A glycine at the start of a strand gave this site its character: lacking a side chain, it left the backbone open to approach, with aliphatic residues to one side and a charged loop to the other. It belonged to the target, a TIGR04076 family protein from Eubacteriales, against which an antibody Fv was varied. Structures and binding changes alike came from computation, not from laboratory measurement.

Target sequence: MKNVKIIVLRKGFYPDLIREHLTEPPEECVCDFFREGDQFLYTGGAEMPAGFCPWAWIDLYRSVSALSCGASYTPWQRREGVNVVCCTDGLRPVTFLLEAQ

Starting Fv: VH: EVQLQESGPSLVKPSQTLSLTCSVTGDDVAYNFWSWIRKFPGNKLEYMGYIGESGGAYYHPSLKSRISITRDTSKNQYYLQLNSVTTEDTATYYCASFIDYVWGAGTTVTVSS VL: DIVLTQSPATLSVTPGDSVSLSCRASQSVELFLHWYQQKSHESPRLLIKYANIRESGIPSRFSGSGSGTDFTLSINSVETEDFGMYFCQQDYQRPYTFGGGTKLEIK

The two are predicted to dock like this:
Amino acid sequence: MKNVKIIVLRKGFYPDLIREHLTEPPEECVCDFFREGDQFLYTGGAEMPAGFCPWAWIDLYRSVSALSCGASYTPWQRREGVNVVCCTDGLRPVTFLLEAQ
Amino acid sequence: EVQLQESGPSLVKPSQTLSLTCSVTGDDVAYNFWSWIRKFPGNKLEYMGYIGESGGAYYHPSLKSRISITRDTSKNQYYLQLNSVTTEDTATYYCASFIDYVWGAGTTVTVSS
Amino acid sequence: DIVLTQSPATLSVTPGDSVSLSCRASQSVELFLHWYQQKSHESPRLLIKYANIRESGIPSRFSGSGSGTDFTLSINSVETEDFGMYFCQQDYQRPYTFGGGTKLEIK
């Protein structure tokens, strides 16, 4: 089992979808839980890393677990042990870089 | 293989602006995160900040009023600007890959009249 | 700010000795503790990441252990090429900080 690094890579914002589907625009254009460059380390046991968002963890866990067990996405991904995933907030998604250590 | 190289003046007068360039090869500065770190005389290291994938930057709180980290993706370079320098800013300045923990060779800057 | 305290400040050894370098954090950094080597006139080189993961290309005589606040870098059978400065760094909490360093020198 390998540890998996999780890095907040980008924070997204879809103004057209927000305008169409929300009754009021949010105060923050992007997710305010994470800061780009935040780092987290999964060390096993299906345990969410300290300080992580529980909602994003639900979305990420299967990808994190797969990488910890040696999943490979090459040649689709350029590097072994890497995947890029996002949370399921369709309006203000957060994109994460996952890397097996 | 990512390689980083700092360039800029070796001597800056007090109250002036220190400007340094980091040239990156083997990776694209438009992506991921890129840092500046300095080492003072006496071997004390300070993490100055980084520029992120979206172009936003993080700065050490003690430097926030006078530091700027920017990039030029067409040149594959990123930059440090430090305003109103004093002799206490005399240090070896390193650029570094945030994700890979790879450092440039370093450039020594002396702040002196 | 999280303060990293390295000890000893200087360690004089004979090649072939085994040594341990300490890094203590003022509060938990979990596993977000990294070790660098910096030889004279060179840039720092990453040795160990996340407390115990040896970086690719680093000799197996280097190992790391610890979590939370107490961390150790071990060098089994020191070689002449190992002398220089050793720094620990945390990136658990901003601002990211470094230890004061341990100088490893040949007796």
């Amino acid at each position: 089992m390998k540890n998996v690094k999780i890095i907040v890579l980008r924070k997204g914002f879809y103004p057209d979808l927000i305008r169409e589907h929300l009754t009021e625009p949010p105060e923050e254009c992007v997710c305010d839980f994470f800061r780009e460059g935040d780092q987290f380390l999964y060390t096993g046991g299906a345990e969410m890393p300290a300080g992580f968002c529980p909602w994003a963890w639900i979305d990420l866990y299967r990808s994190v677990s797969a990488l910890s067990c040696g999943a490979s996405y090459t040649p689709w991904q350029r590097r072994e042990g890497v995947n890029v995933v996002c949370c399921t907030d369709g309006l203000r998604p957060v994109t994460f870089l996952l890397e097996a250590q | 293989e990512v390689q980083l190289q700092e360039s800029g003046p070796s001597l800056v007068k007090p109250s002036q602006t220190l400007s340094l360039t980091c040239s990156v090869t083997g990776d694209d500065v438009a992506y991921n995160f890129w840092s500046w770190i300095r080492k003072f005389p006496g071997n004390k290291l300070e993490y100055m900040g980084y520029i992120g994938e979206s172009g936003g930057a993080y700065y050490h709180p003690s430097l926030k009023s006078r530091i700027s980290i920017t990039r030029d993706t067409s040149k594959n370079q990123y930059y440090l600007q430090l305003n109103s320098v004093t002799t206490e800013d005399t240090a070896t300045y390193y650029c570094a890959s945030f994700i890979d923990y790879v450092w440039g060779a370093g450039t020594t800057v002396t702040v002196s009249s | 700010d999280i303060v990293l305290t390295q000890s000893p400040a200087t360690l004089s050894v004979t090649p072939g000795d085994s040594v341990s370098l300490s890094c203590r954090a003022s509060q938990s950094v979990e596993l977000f503790l990294h070790w660098y080597q910096q030889k004279s006139h060179e840039s720092p080189r990453l040795l160990i990441k996340y407390a115990n993961i040896r970086e690719s290309g680093i000799p197996s005589r280097f190992s790391g252990s610890g979590s939370g606040t107490d961390f150790t870098l071990s060098i089994n059978s020191v070689e002449t090429e190992d002398f220089g400065m050793y720094f620990c760094q945390q990136d658990y909490q901003r601002p990211y900080t470094f230890g004061g360093g341990t100088k490893l020198e040949i007796k």

Residues are numbered sequentially along each chain, not by an antibody convention. In the starting model, heavy-chain Phe33, Tyr50 and Phe98 surrounded that glycine, target Gly37. Light-chain Leu31, Phe32 and Tyr50 gathered around target Leu41, while light-chain Asp91 hydrogen-bonded to target Gln39. This design was the first baseline.

The double mutation heavy-chain F33K + light-chain Y50Q likely diminished binding severely, by the model's account. Phe33 had covered target Ile7, Leu9, Glu36 and Gly37, and light-chain Tyr50 had lain against target Lys5, Leu41 and Gln101. The mutant could not be placed reliably. Flexible polar chains were plausibly poor substitutes for rings on these partly nonpolar surfaces, though neither mutation could be blamed separately.

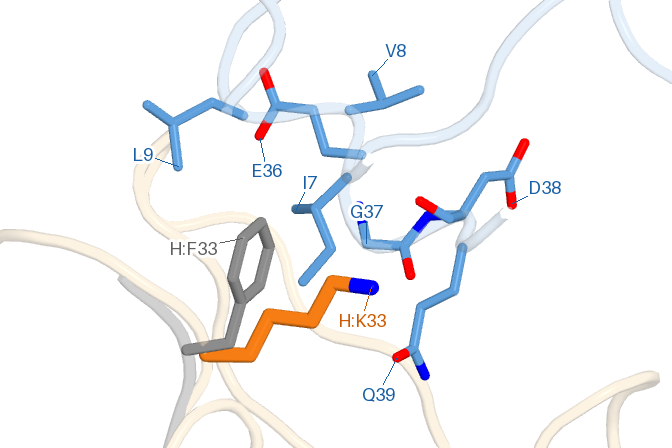
Heavy-chain F33K laid onto the baseline pose near target Ile7, Leu9, Glu36 and Gly37, with the old side chain gray, the new one orange and target residues blue. Each close-up shows one of several predicted models, with close polar atoms joined by dashes; the text goes by what most predictions agree on, which may be fewer bonds.

When heavy-chain I99S + light-chain R94S was introduced, the predicted complex was far weaker. Ile99 had rested against target Ile7 while its backbone bonded to target Lys5, and Arg94 had formed a salt bridge with target Asp38. No dependable arrangement emerged for the mutant, perhaps because serines supplied neither the nonpolar bulk nor the charge.

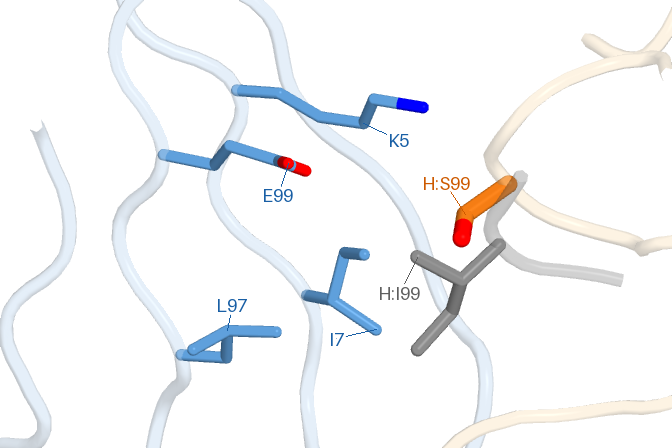
Heavy-chain I99S with target Lys5, Ile7, Leu97 and Glu99.

As a variant of the baseline, heavy-chain S54R + Y58F was computed to be about equally effective, and it was not kept. Ser54 had hydrogen-bonded to target Glu36, whereas Arg54 lay against the like-charged target Arg10. Phe58 met target Arg35 more fully than the tyrosine had. With hydrogen bonds also shifting elsewhere, gains and losses may have cancelled.

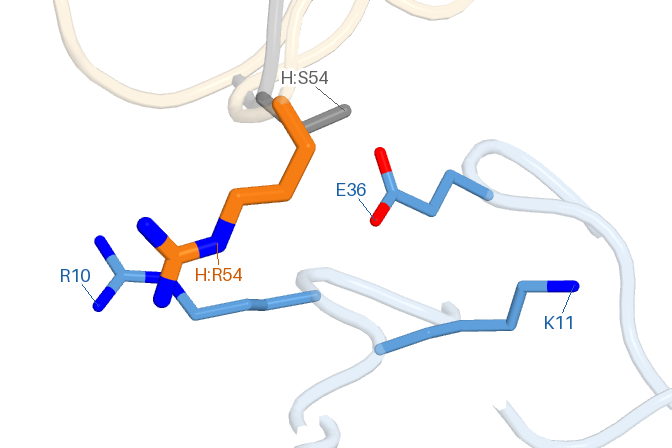
Heavy-chain S54R with target Arg10, Lys11 and Glu36.

With heavy-chain N32M + F98D, recognition was expected to continue essentially unaltered, and the baseline stood. Asp98 gave up the ring's contacts with target Gly37 and Gln39, but Met32 settled against target Leu97, and light-chain Arg94 gained a bond to the backbone of target Glu36. Either these additions compensated or the ring had contributed little.

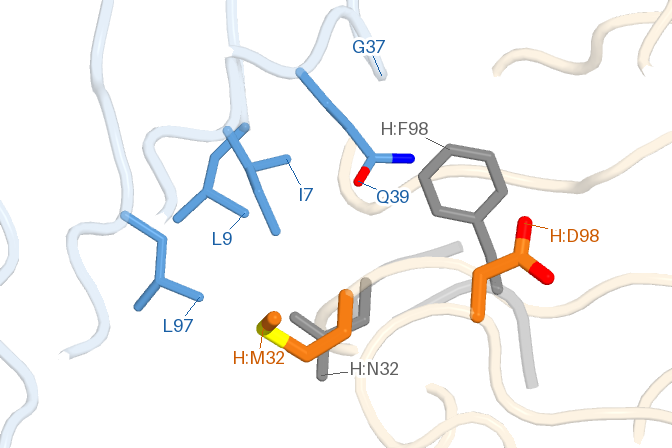
Heavy-chain N32M + F98D with target Ile7, Leu9, Gly37, Gln39 and Leu97.

The light-chain Y50F + Y92K mutant was predicted to bind more avidly, and it became the baseline. Phe50 kept the contacts with target Lys5, Leu41 and Gln101, which thus needed no hydroxyl. Lys92 just reached target Ala50, where Tyr92 had made no lasting contact. The benefit may have been indirect, since new hydrogen bonds joined heavy-chain Tyr101 to target Lys5 and light-chain Arg94 to the backbone of target Glu36.

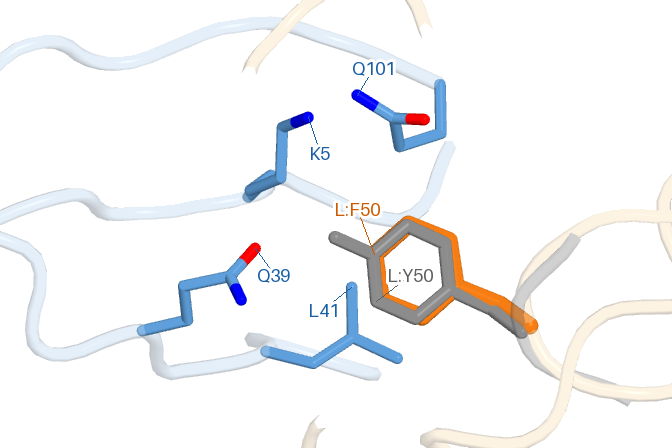
Light-chain Y50F with target Lys5, Gln39, Leu41 and Gln101.

According to the model, heavy-chain I99T likely had little effect on binding, and it was not adopted. Threonine lost the contact with target Ile7 but preserved the backbone hydrogen bond to target Lys5. A smaller β-branched residue apparently sufficed to hold the main chain in place.

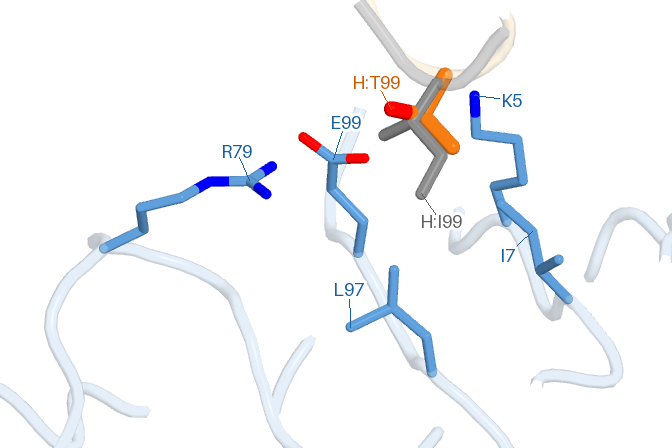
Heavy-chain I99T with target Lys5, Ile7 and Leu97.

Once heavy-chain A57I was introduced, the modelled complex was much weaker. Ala57, in CDR-H2, had only grazed target Arg35, and the mutant had no trustworthy placement. The contacts did not explain so large a loss, although a bulky side chain might have disturbed the loop.

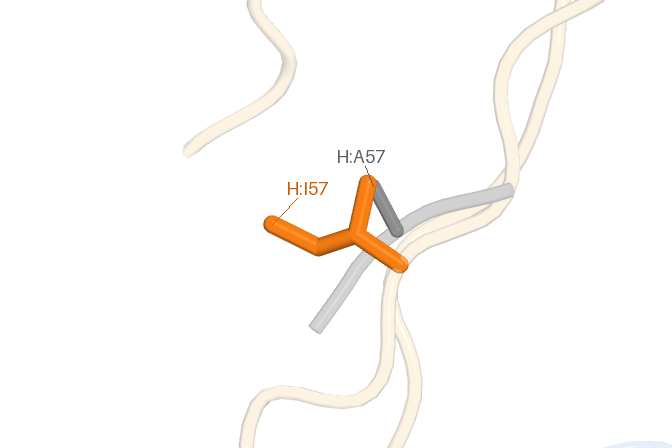
Heavy-chain A57I, with no target residue near enough to be drawn.

Light-chain F32Q was predicted to be about as effective a binder as the baseline, and it was set aside. The ring had lain along target Gln39, Phe40 and Leu41, which glutamine merely brushed. A new hydrogen bond from light-chain Lys92 to the backbone of target Ala50 may have offset the looser fit.

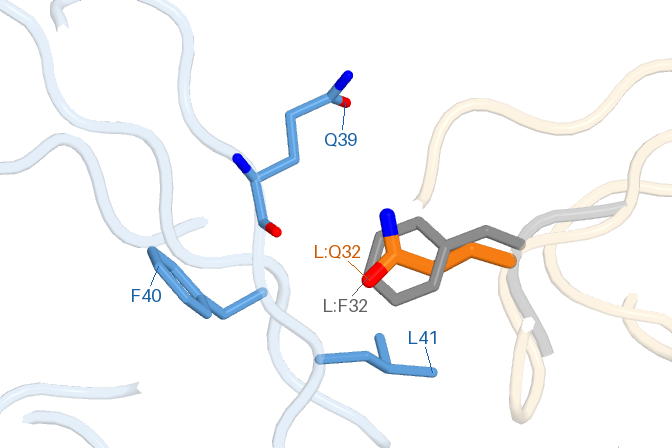
Light-chain F32Q with target Gln39, Phe40 and Leu41.

With heavy-chain F33L + light-chain F32H, recognition was expected to deteriorate sharply. The two phenylalanines had covered the regions around target Gly37 and Leu41 respectively, and the mutant's position was too uncertain for new contacts to be read. Since light-chain position 32 had tolerated glutamine, suspicion fell on F33L, although histidine could have had a cost of its own.

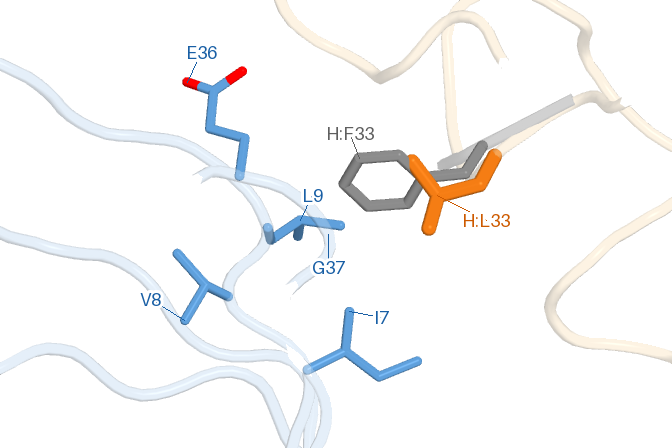
Heavy-chain F33L laid onto the baseline pose near target Ile7, Leu9, Glu36 and Gly37.

The light-chain L31I mutant was computed to bind far less avidly than the baseline. Isoleucine still touched target Leu41, as leucine had, but light-chain Phe32 lost its contact with that residue and light-chain Phe50 parted from target Gln101. Moving the branch point nearer the backbone seemed to unsettle the neighbouring side chains, even with size and nonpolar character conserved.

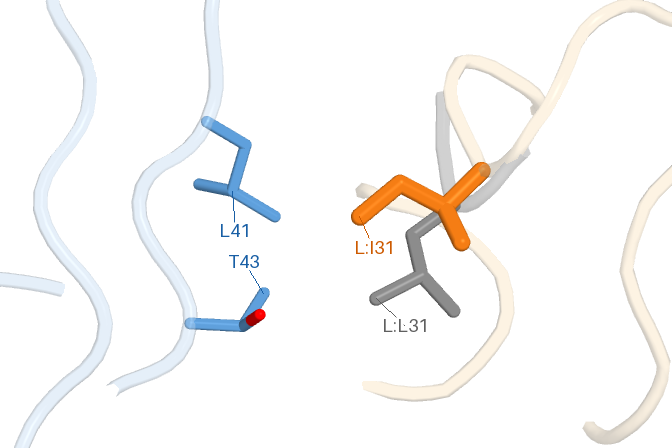
Light-chain L31I with target Leu41 and Thr43.

From what the model indicated, heavy-chain Y101F likely diminished binding. Tyr101 had hydrogen-bonded to target Lys5, whereas phenylalanine made only glancing contact. Because the mutation removed nothing but the hydroxyl, that group's hydrogen bonding offered the simplest explanation.

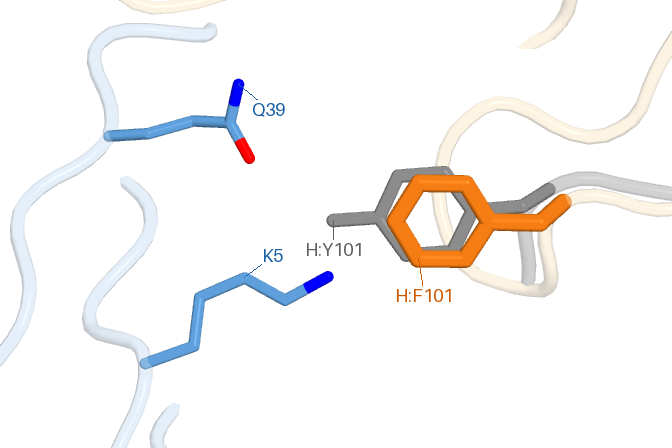
Heavy-chain Y101F with target Lys5 and Gln39.

When heavy-chain E53Y + light-chain E30D was introduced, the predicted complex was scarcely different, and the baseline was retained. Tyr53 kept the glutamate's contact with target Leu9 and also leaned on target Arg10. The shorter Asp30 lost a marginal contact with target Ala50. Neither change appeared important, unless their effects were opposed.

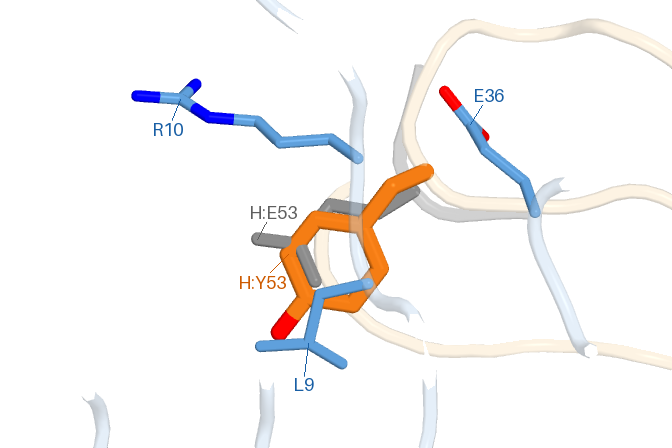
Heavy-chain E53Y with target Leu9, Arg10 and Glu36.

As a variant of the baseline, heavy-chain F33L + light-chain F50Y was a far weaker binder in the prediction. Leu33 only skimmed target Ile7, Leu9, Glu36 and Gly37, which the ring had covered. Light-chain Tyr50 kept the contacts of Phe50, but hydrogen bonds were lost from heavy-chain Tyr101 to target Lys5 and from light-chain Lys49 to target Gln101. Every mutant lacking Phe33 had fared badly, suggesting a need for its flat face, although it was never replaced alone.

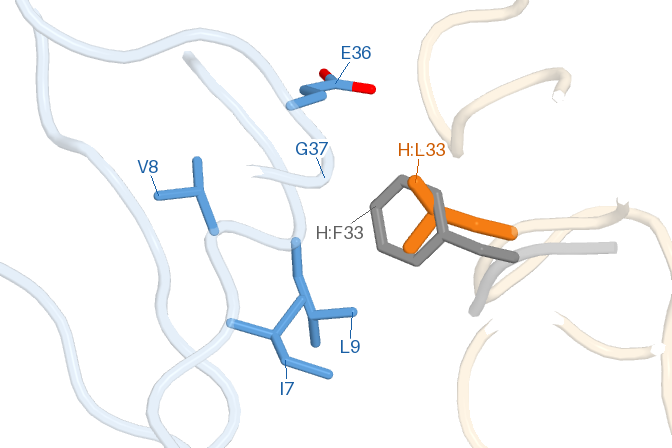
Heavy-chain F33L with target Ile7, Leu9, Glu36 and Gly37.

With heavy-chain Y58E + F98Y, recognition was expected to improve, and both mutations entered the baseline. Tyr58 had simply rested against target Arg35, whereas Glu58 formed a salt bridge with it. Tyr98 kept the ring's contact with target Gln39, reached target Gly37, and hydrogen-bonded to both, at the glycine through its backbone. Each mutation supplied a complementary polar partner, so either or both could have produced the gain.

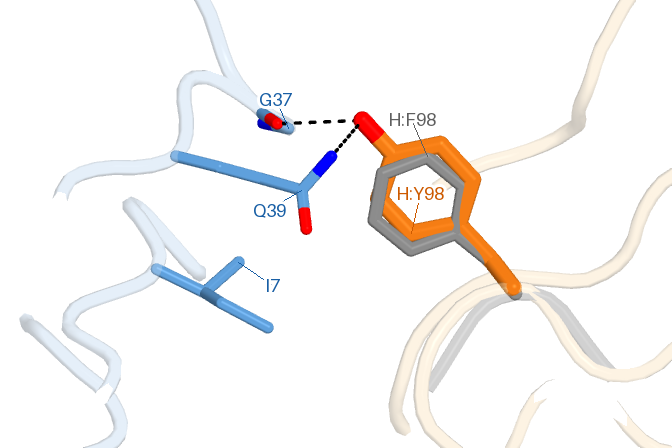
Heavy-chain F98Y with target Ile7, Gly37 and Gln39.

The light-chain F32N mutant was predicted to bind more avidly than this baseline, and replaced it. Asparagine exchanged the ring's broad contact with target Gln39, Phe40 and Leu41 for a hydrogen bond to the Gln39 backbone. Light-chain Glu30 and Lys92 engaged target Ala50, and light-chain Ile53 met target Leu41. Heavy-chain Tyr98 lost its bond to target Gln39, while heavy-chain Asp100 lost both a salt bridge with target Arg79 and a like-charge encounter with target Glu99. Since glutamine had been neutral in an earlier baseline, the shorter amide perhaps had the better reach for the strand's backbone.

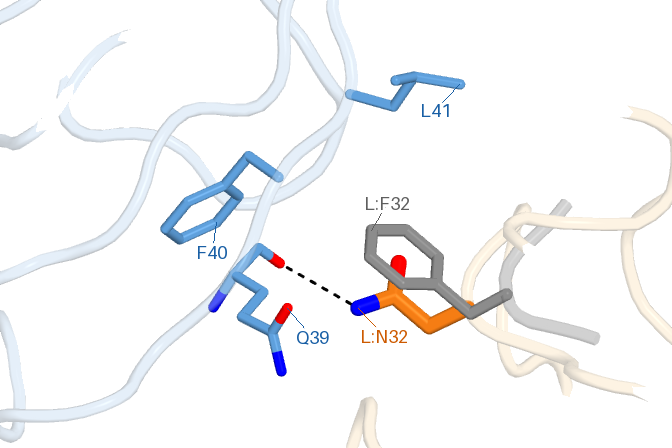
Light-chain F32N with target Gln39, Phe40 and Leu41.

By the model's reckoning, heavy-chain I99V + light-chain E30Q likely left binding much as it was, and the pair was not kept. Valine preserved both the backbone bond to target Lys5 and the contact with target Ile7. Gln30 lay against target Ala50 as glutamate had, although light-chain Lys92 lost its bond there. Neither the extra carbon of Ile99 nor the charge of Glu30 seemed essential.

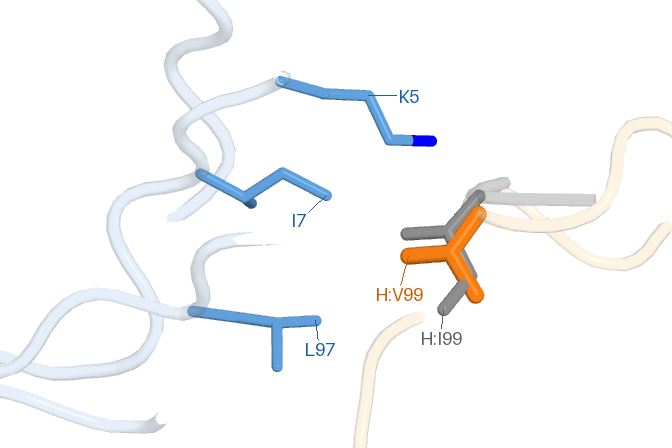
Heavy-chain I99V with target Lys5, Ile7 and Leu97.

The best design therefore carried heavy-chain Y58E + F98Y and light-chain F32N + Y50F + Y92K. It was predicted to bind far better than the starting Fv, and its interface was modelled with confidence.

Final Fv: VH: EVQLQESGPSLVKPSQTLSLTCSVTGDDVAYNFWSWIRKFPGNKLEYMGYIGESGGAEYHPSLKSRISITRDTSKNQYYLQLNSVTTEDTATYYCASYIDYVWGAGTTVTVSS VL: DIVLTQSPATLSVTPGDSVSLSCRASQSVELNLHWYQQKSHESPRLLIKFANIRESGIPSRFSGSGSGTDFTLSINSVETEDFGMYFCQQDKQRPYTFGGGTKLEIK

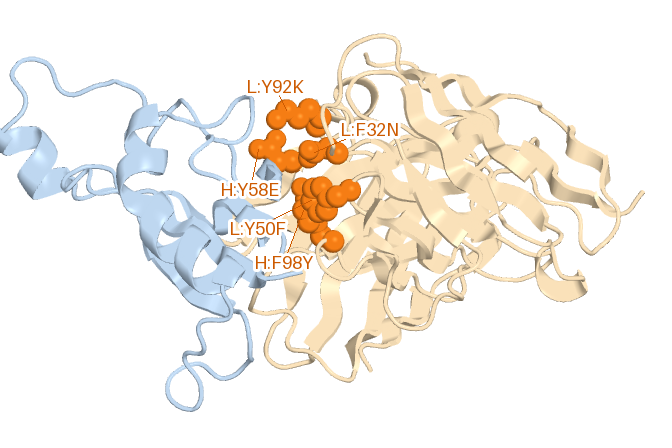
The whole final complex, with the target pale blue, the binder pale orange and the side chains that differ from the start as orange spheres.

Taken together, the predictions favored aromatic rings around target Gly37: heavy-chain Phe33 for nonpolar cover, and heavy-chain Tyr50 and Tyr98 for hydrogen bonds to the backbone of target Glu36 and Gly37. Nearby, the favored design matched charges, pairing heavy-chain Glu58 with target Arg35 and light-chain Arg94 with target Asp38. Target Gln39 was met by polar groups, namely the short amide of light-chain Asn32, light-chain Asp91, and heavy-chain Tyr101, whose partner had earlier been target Lys5. Target Leu41 was best served by the nonpolar light-chain Leu31, Phe50 and Ile53. Heavy-chain position 99 accepted smaller β-branched residues that kept its backbone bond, and light-chain position 30 also appeared permissive.

The predictions argued against isoleucine at heavy-chain position 57 or light-chain position 31, and against removing the hydroxyl of heavy-chain Tyr101. On the less direct evidence of double mutants, they also disfavored replacing heavy-chain Phe33, or trimming heavy-chain Ile99 and light-chain Arg94 together to serine.